Engineer: The target is Mini-ribonuclease 3 from Thermotogales, and the site is a mostly helical surface with adjoining loops.

Target sequence: MDIFSKVKPNININELSTDSLAYIGDAVFNLYVKLYYFKKTSVRKLHKNTHSIVNRDHQALLLDKILPLLTEEEFSYVKRGINSKGAGKYGNDPAYRKSTGFEVLIGFLYLKNEDRLYNLLTEVLK

Starting minibinder, 63 residues: DAELRAHFTEEELRALRQIAADFFRSLRRLARTAGAPPGTDADFDELVRLVRRVVLPRPRAAQ

Predicted complex (target, then binder):
Amino acid sequence: MDIFSKVKPNININELSTDSLAYIGDAVFNLYVKLYYFKKTSVRKLHKNTHSIVNRDHQALLLDKILPLLTEEEFSYVKRGINSKGAGKYGNDPAYRKSTGFEVLIGFLYLKNEDRLYNLLTEVLK
Amino acid sequence: DAELRAHFTEEELRALRQIAADFFRSLRRLARTAGAPPGTDADFDELVRLVRRVVLPRPRAAQ
Repeated sequence: MDIFSKVKPNININELSTDSLAYIGDAVFNLYVKLYYFKKTSVRKLHKNTHSIVNRDHQALLLDKILPLLTEEEFSYVKRGINSKGAGKYGNDPAYRKSTGFEVLIGFLYLKNEDRLYNLLTEVLK
Repeated sequence: DAELRAHFTEEELRALRQIAADFFRSLRRLARTAGAPPGTDADFDELVRLVRRVVLPRPRAAQ
């Protein structure tokens, strides 16, 4: 049991809903981006300078950049997010569906393989 | 905790605590929905781990 046992419940990832994974992914991506830029900008400007990176339209662009890097399993979680009922919340906006797919992927990787998550995000944020 | 003070000013530490608070607020909502108990000491352990992984240089080769 890792040090996350109280924060990351002992739940089978395959049984988590896409909405839960997207929720985790949203929180994790926001955290990662702020930490990634923490020493690269002043504390005062951190939220302003990261806002353009964490918004849903930019998440959709990032998904396009990482698609060729994904394994079959990773891509299956992206598809689950894009095709989820929650992803249709704003009609069939393709950017919103892609951002949901991106968030589901991030949530999955956070729970399953954090090293892969950090390497992938570091690659695309360069 | 002492490691963090060696690498960051007080202003930076304050900002890191706020970033962590926002993150754990989000996770606690999910944990309640999933039935998991809320973290307490785990919140600080997770903050330290993430700062070491993302912000600080990696340590020398793992032993």

Analyst: Every structure and outcome here is a prediction, and none rests on measurement.

Engineer: What do the binder mutations E12V, A36V and A42I do together?

Analyst: Predicted affinity decreases sharply. Binder Glu12, in helix 2, lies against target Phe38 and Val43 and forms a salt bridge with Lys39. Binder Ala36, in a loop, grazes target Pro9, and Ala42 in helix 3 meets target Lys6. The variant has no reliable pose. Losing the charge pair may matter, but the mutations cannot be judged separately.

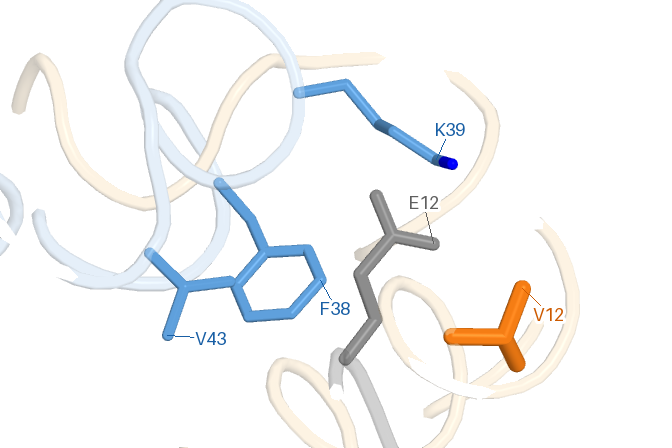
E12V laid onto the earlier pose near target Phe38, Lys39 and Val43, with the old side chain gray, the new one orange and target residues blue. Only one of the repeated predictions is pictured each time, with dashes for its possible hydrogen bonds; the text goes by what most predictions agree on, which may be fewer bonds.

Engineer: And A42E alone?

Analyst: It comes out about level, so the starting design remains the current lead. Glutamate gives up alanine's contact with target Lys6 and finds no lasting partner, despite their opposite charges. Binder Arg29 also loses its packing against target Tyr23.

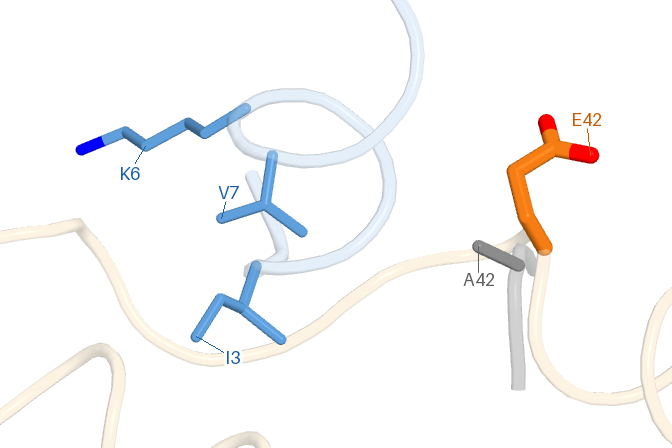
A42E beside target Ile3, Lys6 and Val7.

Engineer: What about F24V in helix 2?

Analyst: That variant is far inferior by the score. The original ring rests on target Val7, and with valine the binder cannot be placed confidently. The smaller side chain may leave a gap at the interface or within the binder.

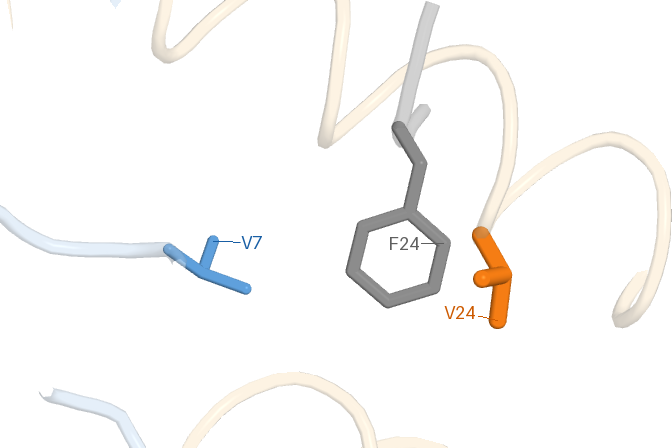
F24V laid onto the earlier pose beside target Val7.

Engineer: How does A15P fare?

Analyst: It comes out behind in the prediction. Binder Ala15 tucks against target Phe38 and Val43, while the variant's pose is uncertain. Proline lacks the backbone hydrogen that a helix uses for bonding, so it probably distorts helix 2.

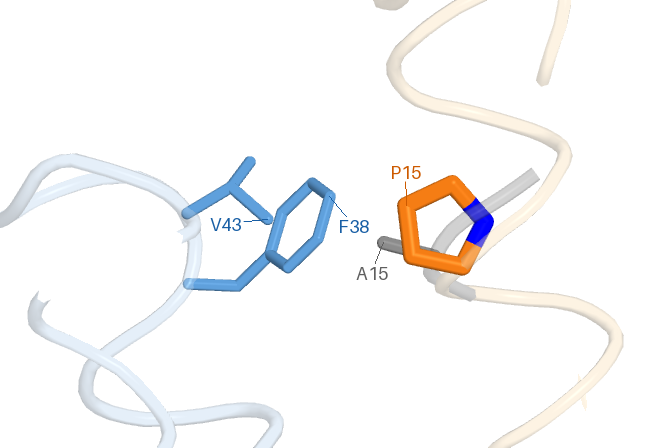
A15P near target Phe38 and Val43.

Engineer: And F8Y, in the loop before that helix?

Analyst: It is expected to be a weaker binder. Binder Phe8 contacts target Phe38 and Lys39, and tyrosine yields no dependable pose. Its added hydroxyl may lack room or a hydrogen-bond partner.

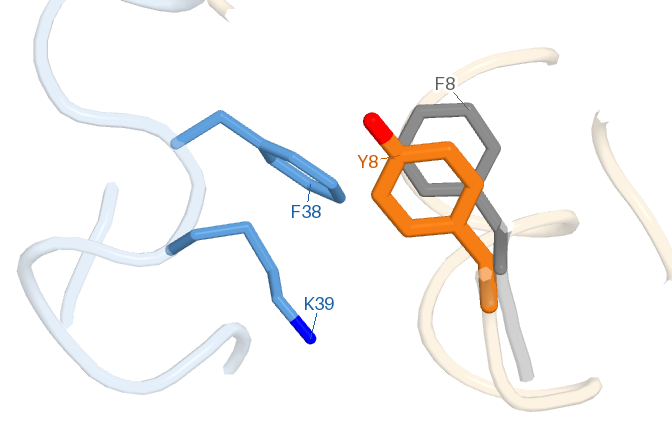
F8Y beside target Phe38 and Lys39.

Engineer: What happens with F23L, S26W and A34S, all in helix 2?

Analyst: The variant falls far behind in the prediction. Binder Phe23 covers target Ala27, Val28, Leu31 and Tyr110. Binder Ser26 brushes target Tyr23 and Ala27, and binder Ala34 meets target Ile11. No clear pose survives. Reduced hydrophobic coverage, crowding by tryptophan or serine's polarity could each contribute.

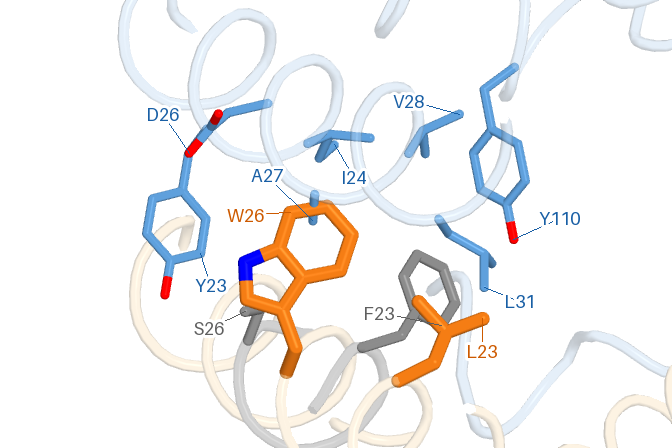
F23L and S26W laid onto the earlier pose near target Tyr23, Ala27, Leu31 and Tyr110.

Engineer: What does E46R in helix 3 do?

Analyst: Predicted affinity increases, and this becomes the current lead. Binder Glu46 hydrogen-bonds to target Tyr110 but sits near the similarly charged Glu114. Arginine lies against Tyr110 and forms a salt bridge with Glu114, plausibly turning repulsion into attraction. As the pose moves, binder Asp43 hydrogen-bonds to Tyr110, and binder Leu47 and Val51 reach target Leu31 and Leu35, respectively.

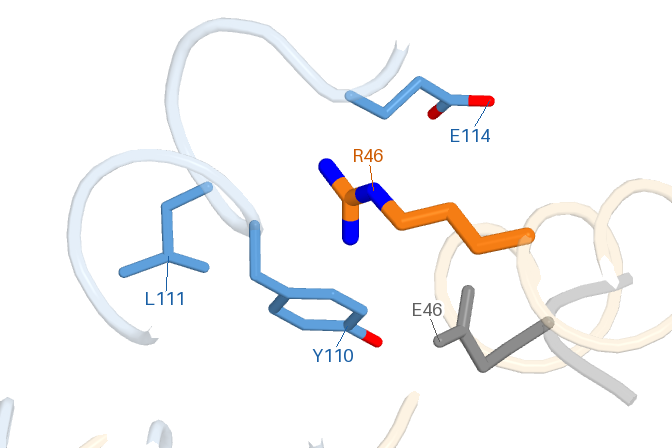
E46R near target Tyr110, Leu111 and Glu114, with the old binder laid onto the new pose.

Engineer: And adding D43L?

Analyst: It is expected to be a much weaker binder. Leucine cannot supply aspartate's hydrogen bond from helix 3 to target Tyr110, which may explain why the variant has no convincing placement.

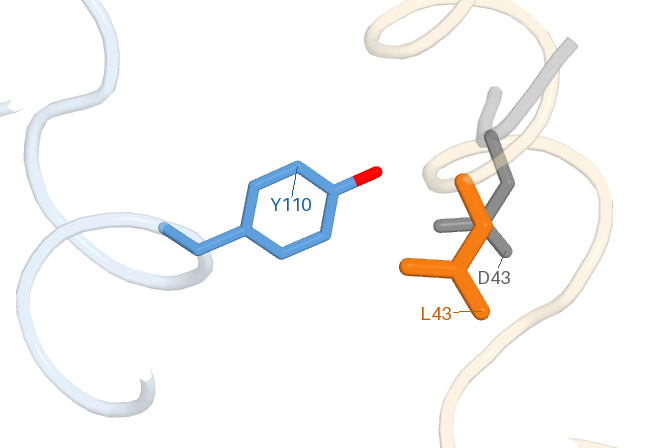
D43L beside target Tyr110.

Engineer: How about L16I, F23W and R53Y?

Analyst: The combination is far inferior by the score. Binder Leu16 touches target Phe38, and binder Phe23 occupies the patch around target Leu31. In helix 3, Arg53 pairs with target Asp115 and leans on Tyr118. The new pose is unresolved, and either the altered hydrophobic shapes or the missing charge could be responsible.

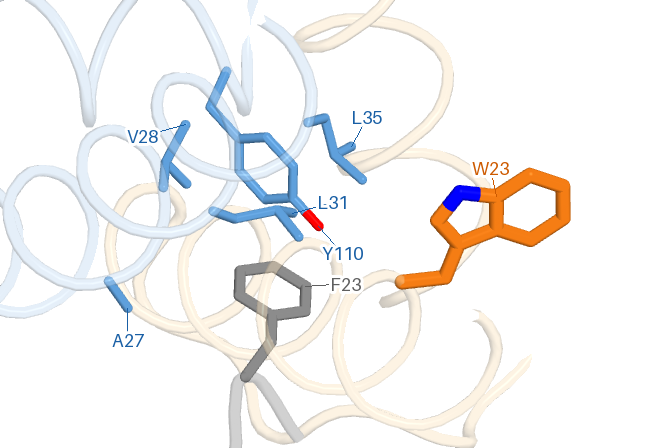
F23W laid onto the earlier pose near target Ala27, Val28, Leu31 and Tyr110.

Engineer: What about V55I in helix 3?

Analyst: Predicted affinity decreases. Valine contacts target Leu35, Phe38 and Lys39, whereas isoleucine keeps only Leu35 in a shifted pose. Even one extra carbon seems to disturb the fit.

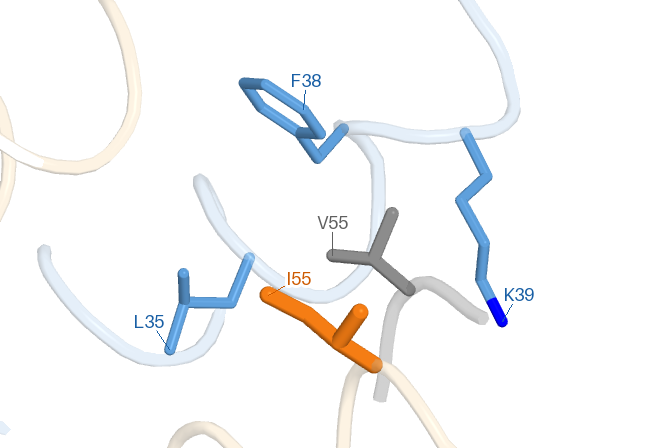
V55I beside target Leu35, Phe38 and Lys39.

Engineer: And L16D in helix 2?

Analyst: It comes out far behind in the prediction. Binder Leu16 gives target Phe38 a nonpolar neighbor, and aspartate leaves no trustworthy pose. Shielding a charge from water against that ring is probably costly.

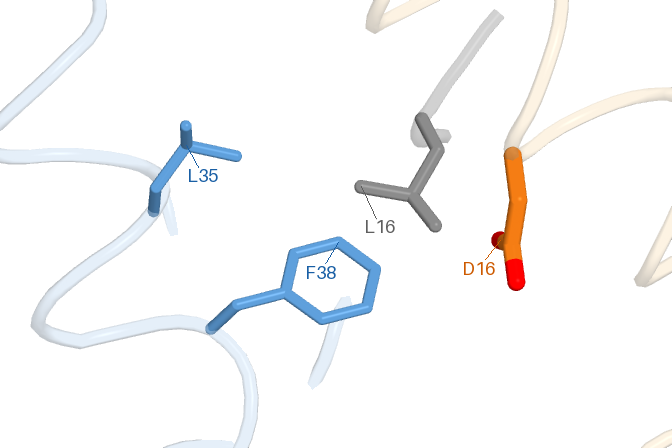
L16D laid onto the earlier pose near target Leu35 and Phe38.

Engineer: How does L50K compare?

Analyst: Predicted affinity decreases greatly. Binder Leu50, in helix 3, sits against target Tyr32, while the lysine variant cannot be positioned reliably. A charged tip likely suits these hydrophobic surroundings poorly.

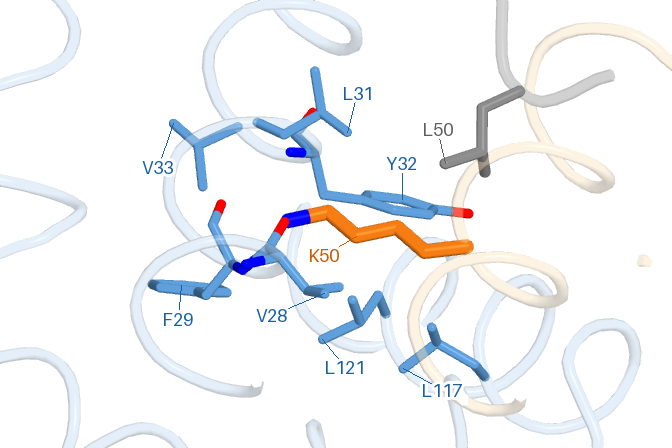
L50K laid onto the earlier pose near target Val28, Leu31, Tyr32 and Leu117.

Engineer: What does R46H do?

Analyst: It is inferior by the score, so arginine stays. The salt bridge to target Glu114 and packing on Tyr110 give way to glancing contacts with both and with Ile3. Binder Leu50 gains target Leu31 and Leu35 as the pose moves, but the shorter, mostly neutral histidine apparently cannot replace arginine's reach and charge.

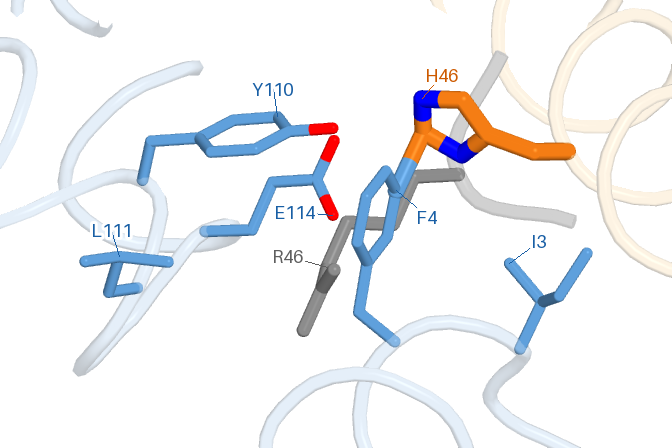
R46H near target Ile3, Tyr110 and Glu114.

Engineer: And P57A, R58K and P59V, toward the end of helix 3?

Analyst: The variant comes out ahead in the prediction, and all three join the current lead. None of the old residues holds a lasting target contact. Now binder Lys58 rests on target Tyr36 and hydrogen-bonds to its backbone, binder Ala57 skims target Tyr118, and binder Val59 has no steady partner.

In the shifted pose, binder Arg46 gains target Leu111 and a hydrogen bond to the Tyr110 backbone. Binder His7 and Glu12 lose their hydrogen bond and salt bridge to target Lys39, and binder Glu11 leaves target Val43. Removing prolines may steady the helix, but no single mutation can take the credit.

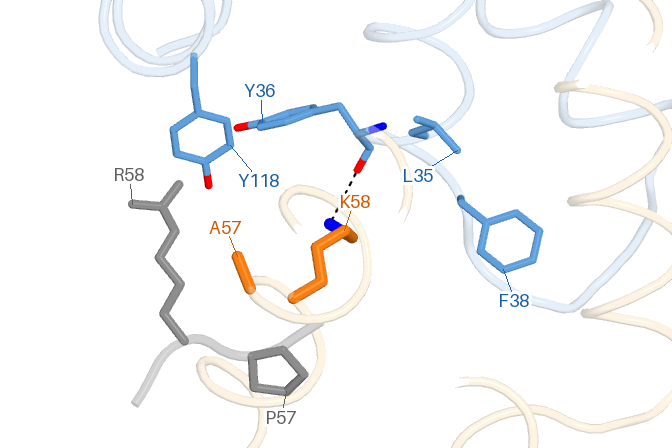
R58K and P57A near target Tyr36 and Tyr118, with the old binder laid onto the new pose.

Engineer: What about R29V in helix 2?

Analyst: Predicted affinity is essentially unchanged, and the mutation is not kept. Either side chain only grazes target Tyr23. A shift brings binder Arg17, Ala20 and Phe24 against target Ile3, Phe4 and Pro9, respectively, without evident benefit.

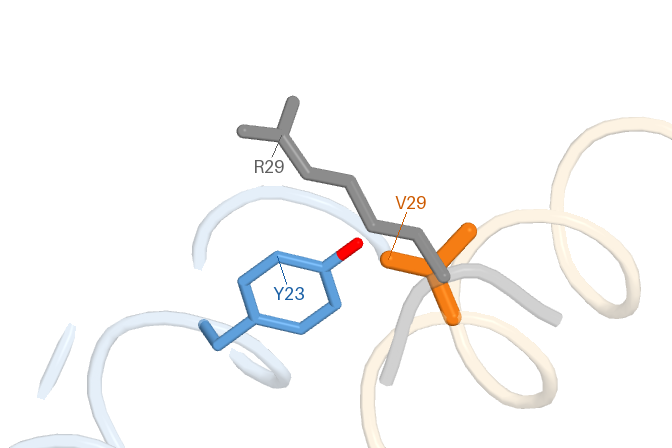
R29V beside target Tyr23.

Engineer: How do L30H, V51M and V54W fare together?

Analyst: They come out behind in the prediction. In helix 2, His30 retains leucine's contacts with target Ser20 and Tyr23 but loses Ile24. In helix 3, Met51 adds target Leu31 to Leu35, while Trp54 keeps target Tyr32, Leu35 and Tyr118 and adds Leu31, Leu117 and Leu121.

The pose moves, creating contacts with target Tyr23 and Glu114 but separating binder Ile19, Phe23 and Arg46 from target Lys34, Tyr110 and Leu111, respectively. These mixed changes do not single out a cause.

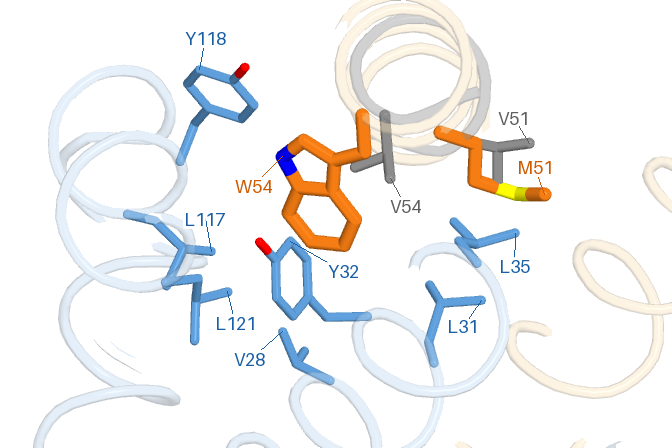
V54W and V51M near target Leu31, Tyr32, Leu35 and Tyr118.

Engineer: And F8L?

Analyst: It is far superior by the score and becomes the current lead. In this binder loop, phenylalanine lies on target Phe38, whereas leucine lies on Lys39. With the pose shifted, binder Glu12 packs against Lys39 and recovers their salt bridge, and binder Glu11 regains target Val43. Binder Arg46 loses target Tyr110 and Leu111. A smaller nonpolar side chain may let the loop settle better, which also fits the tyrosine result.

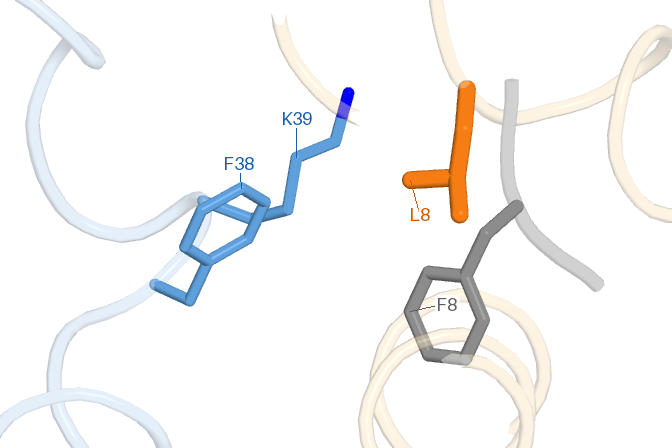
F8L beside target Phe38 and Lys39.

Engineer: Which design is best overall?

Analyst: The one carrying F8L, E46R, P57A, R58K and P59V. It is expected to be a much stronger binder than the start, and its interface is modelled confidently.

Final sequence: DAELRAHLTEEELRALRQIAADFFRSLRRLARTAGAPPGTDADFDRLVRLVRRVVLAKVRAAQ

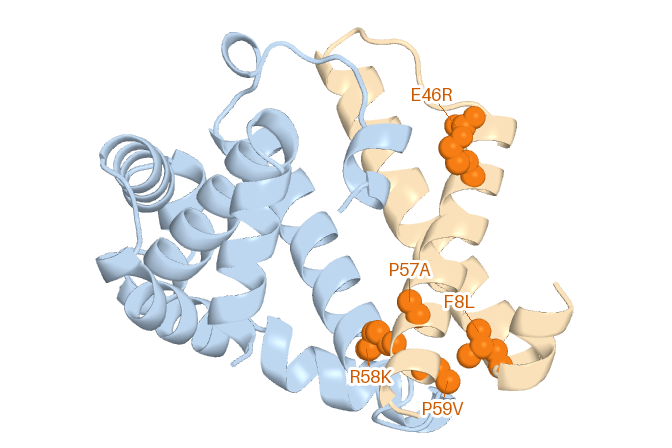
The final complex, with the target pale blue, the binder pale orange and side chains that differ from the start as orange spheres.

Engineer: What does this target want from a binder?

Analyst: The predictions favor nonpolar side chains around target Phe38, supplied by binder Ala15, Leu16, Ile19 and Val55. Binder Phe23 covers the patch at target Ala27, Val28 and Leu31, while binder Leu27, Leu47, Leu50 and Val51 line the region around target Ile3 and Val7. At target Lys39, they favor leucine at binder position 8 and an acidic partner at 12. Nearby, binder Lys58 bonds to the backbone of target Leu35 and Tyr36 from a proline-free helix end.

They also favor keeping binder Phe24, Asp43 and Arg46, although none holds a steady target contact in the final pose. They disfavor aspartate at binder position 16, lysine at 50, proline at 15, tyrosine at 8 and isoleucine at 55. Extra bulk or additional contacts alone do not ensure higher predicted affinity.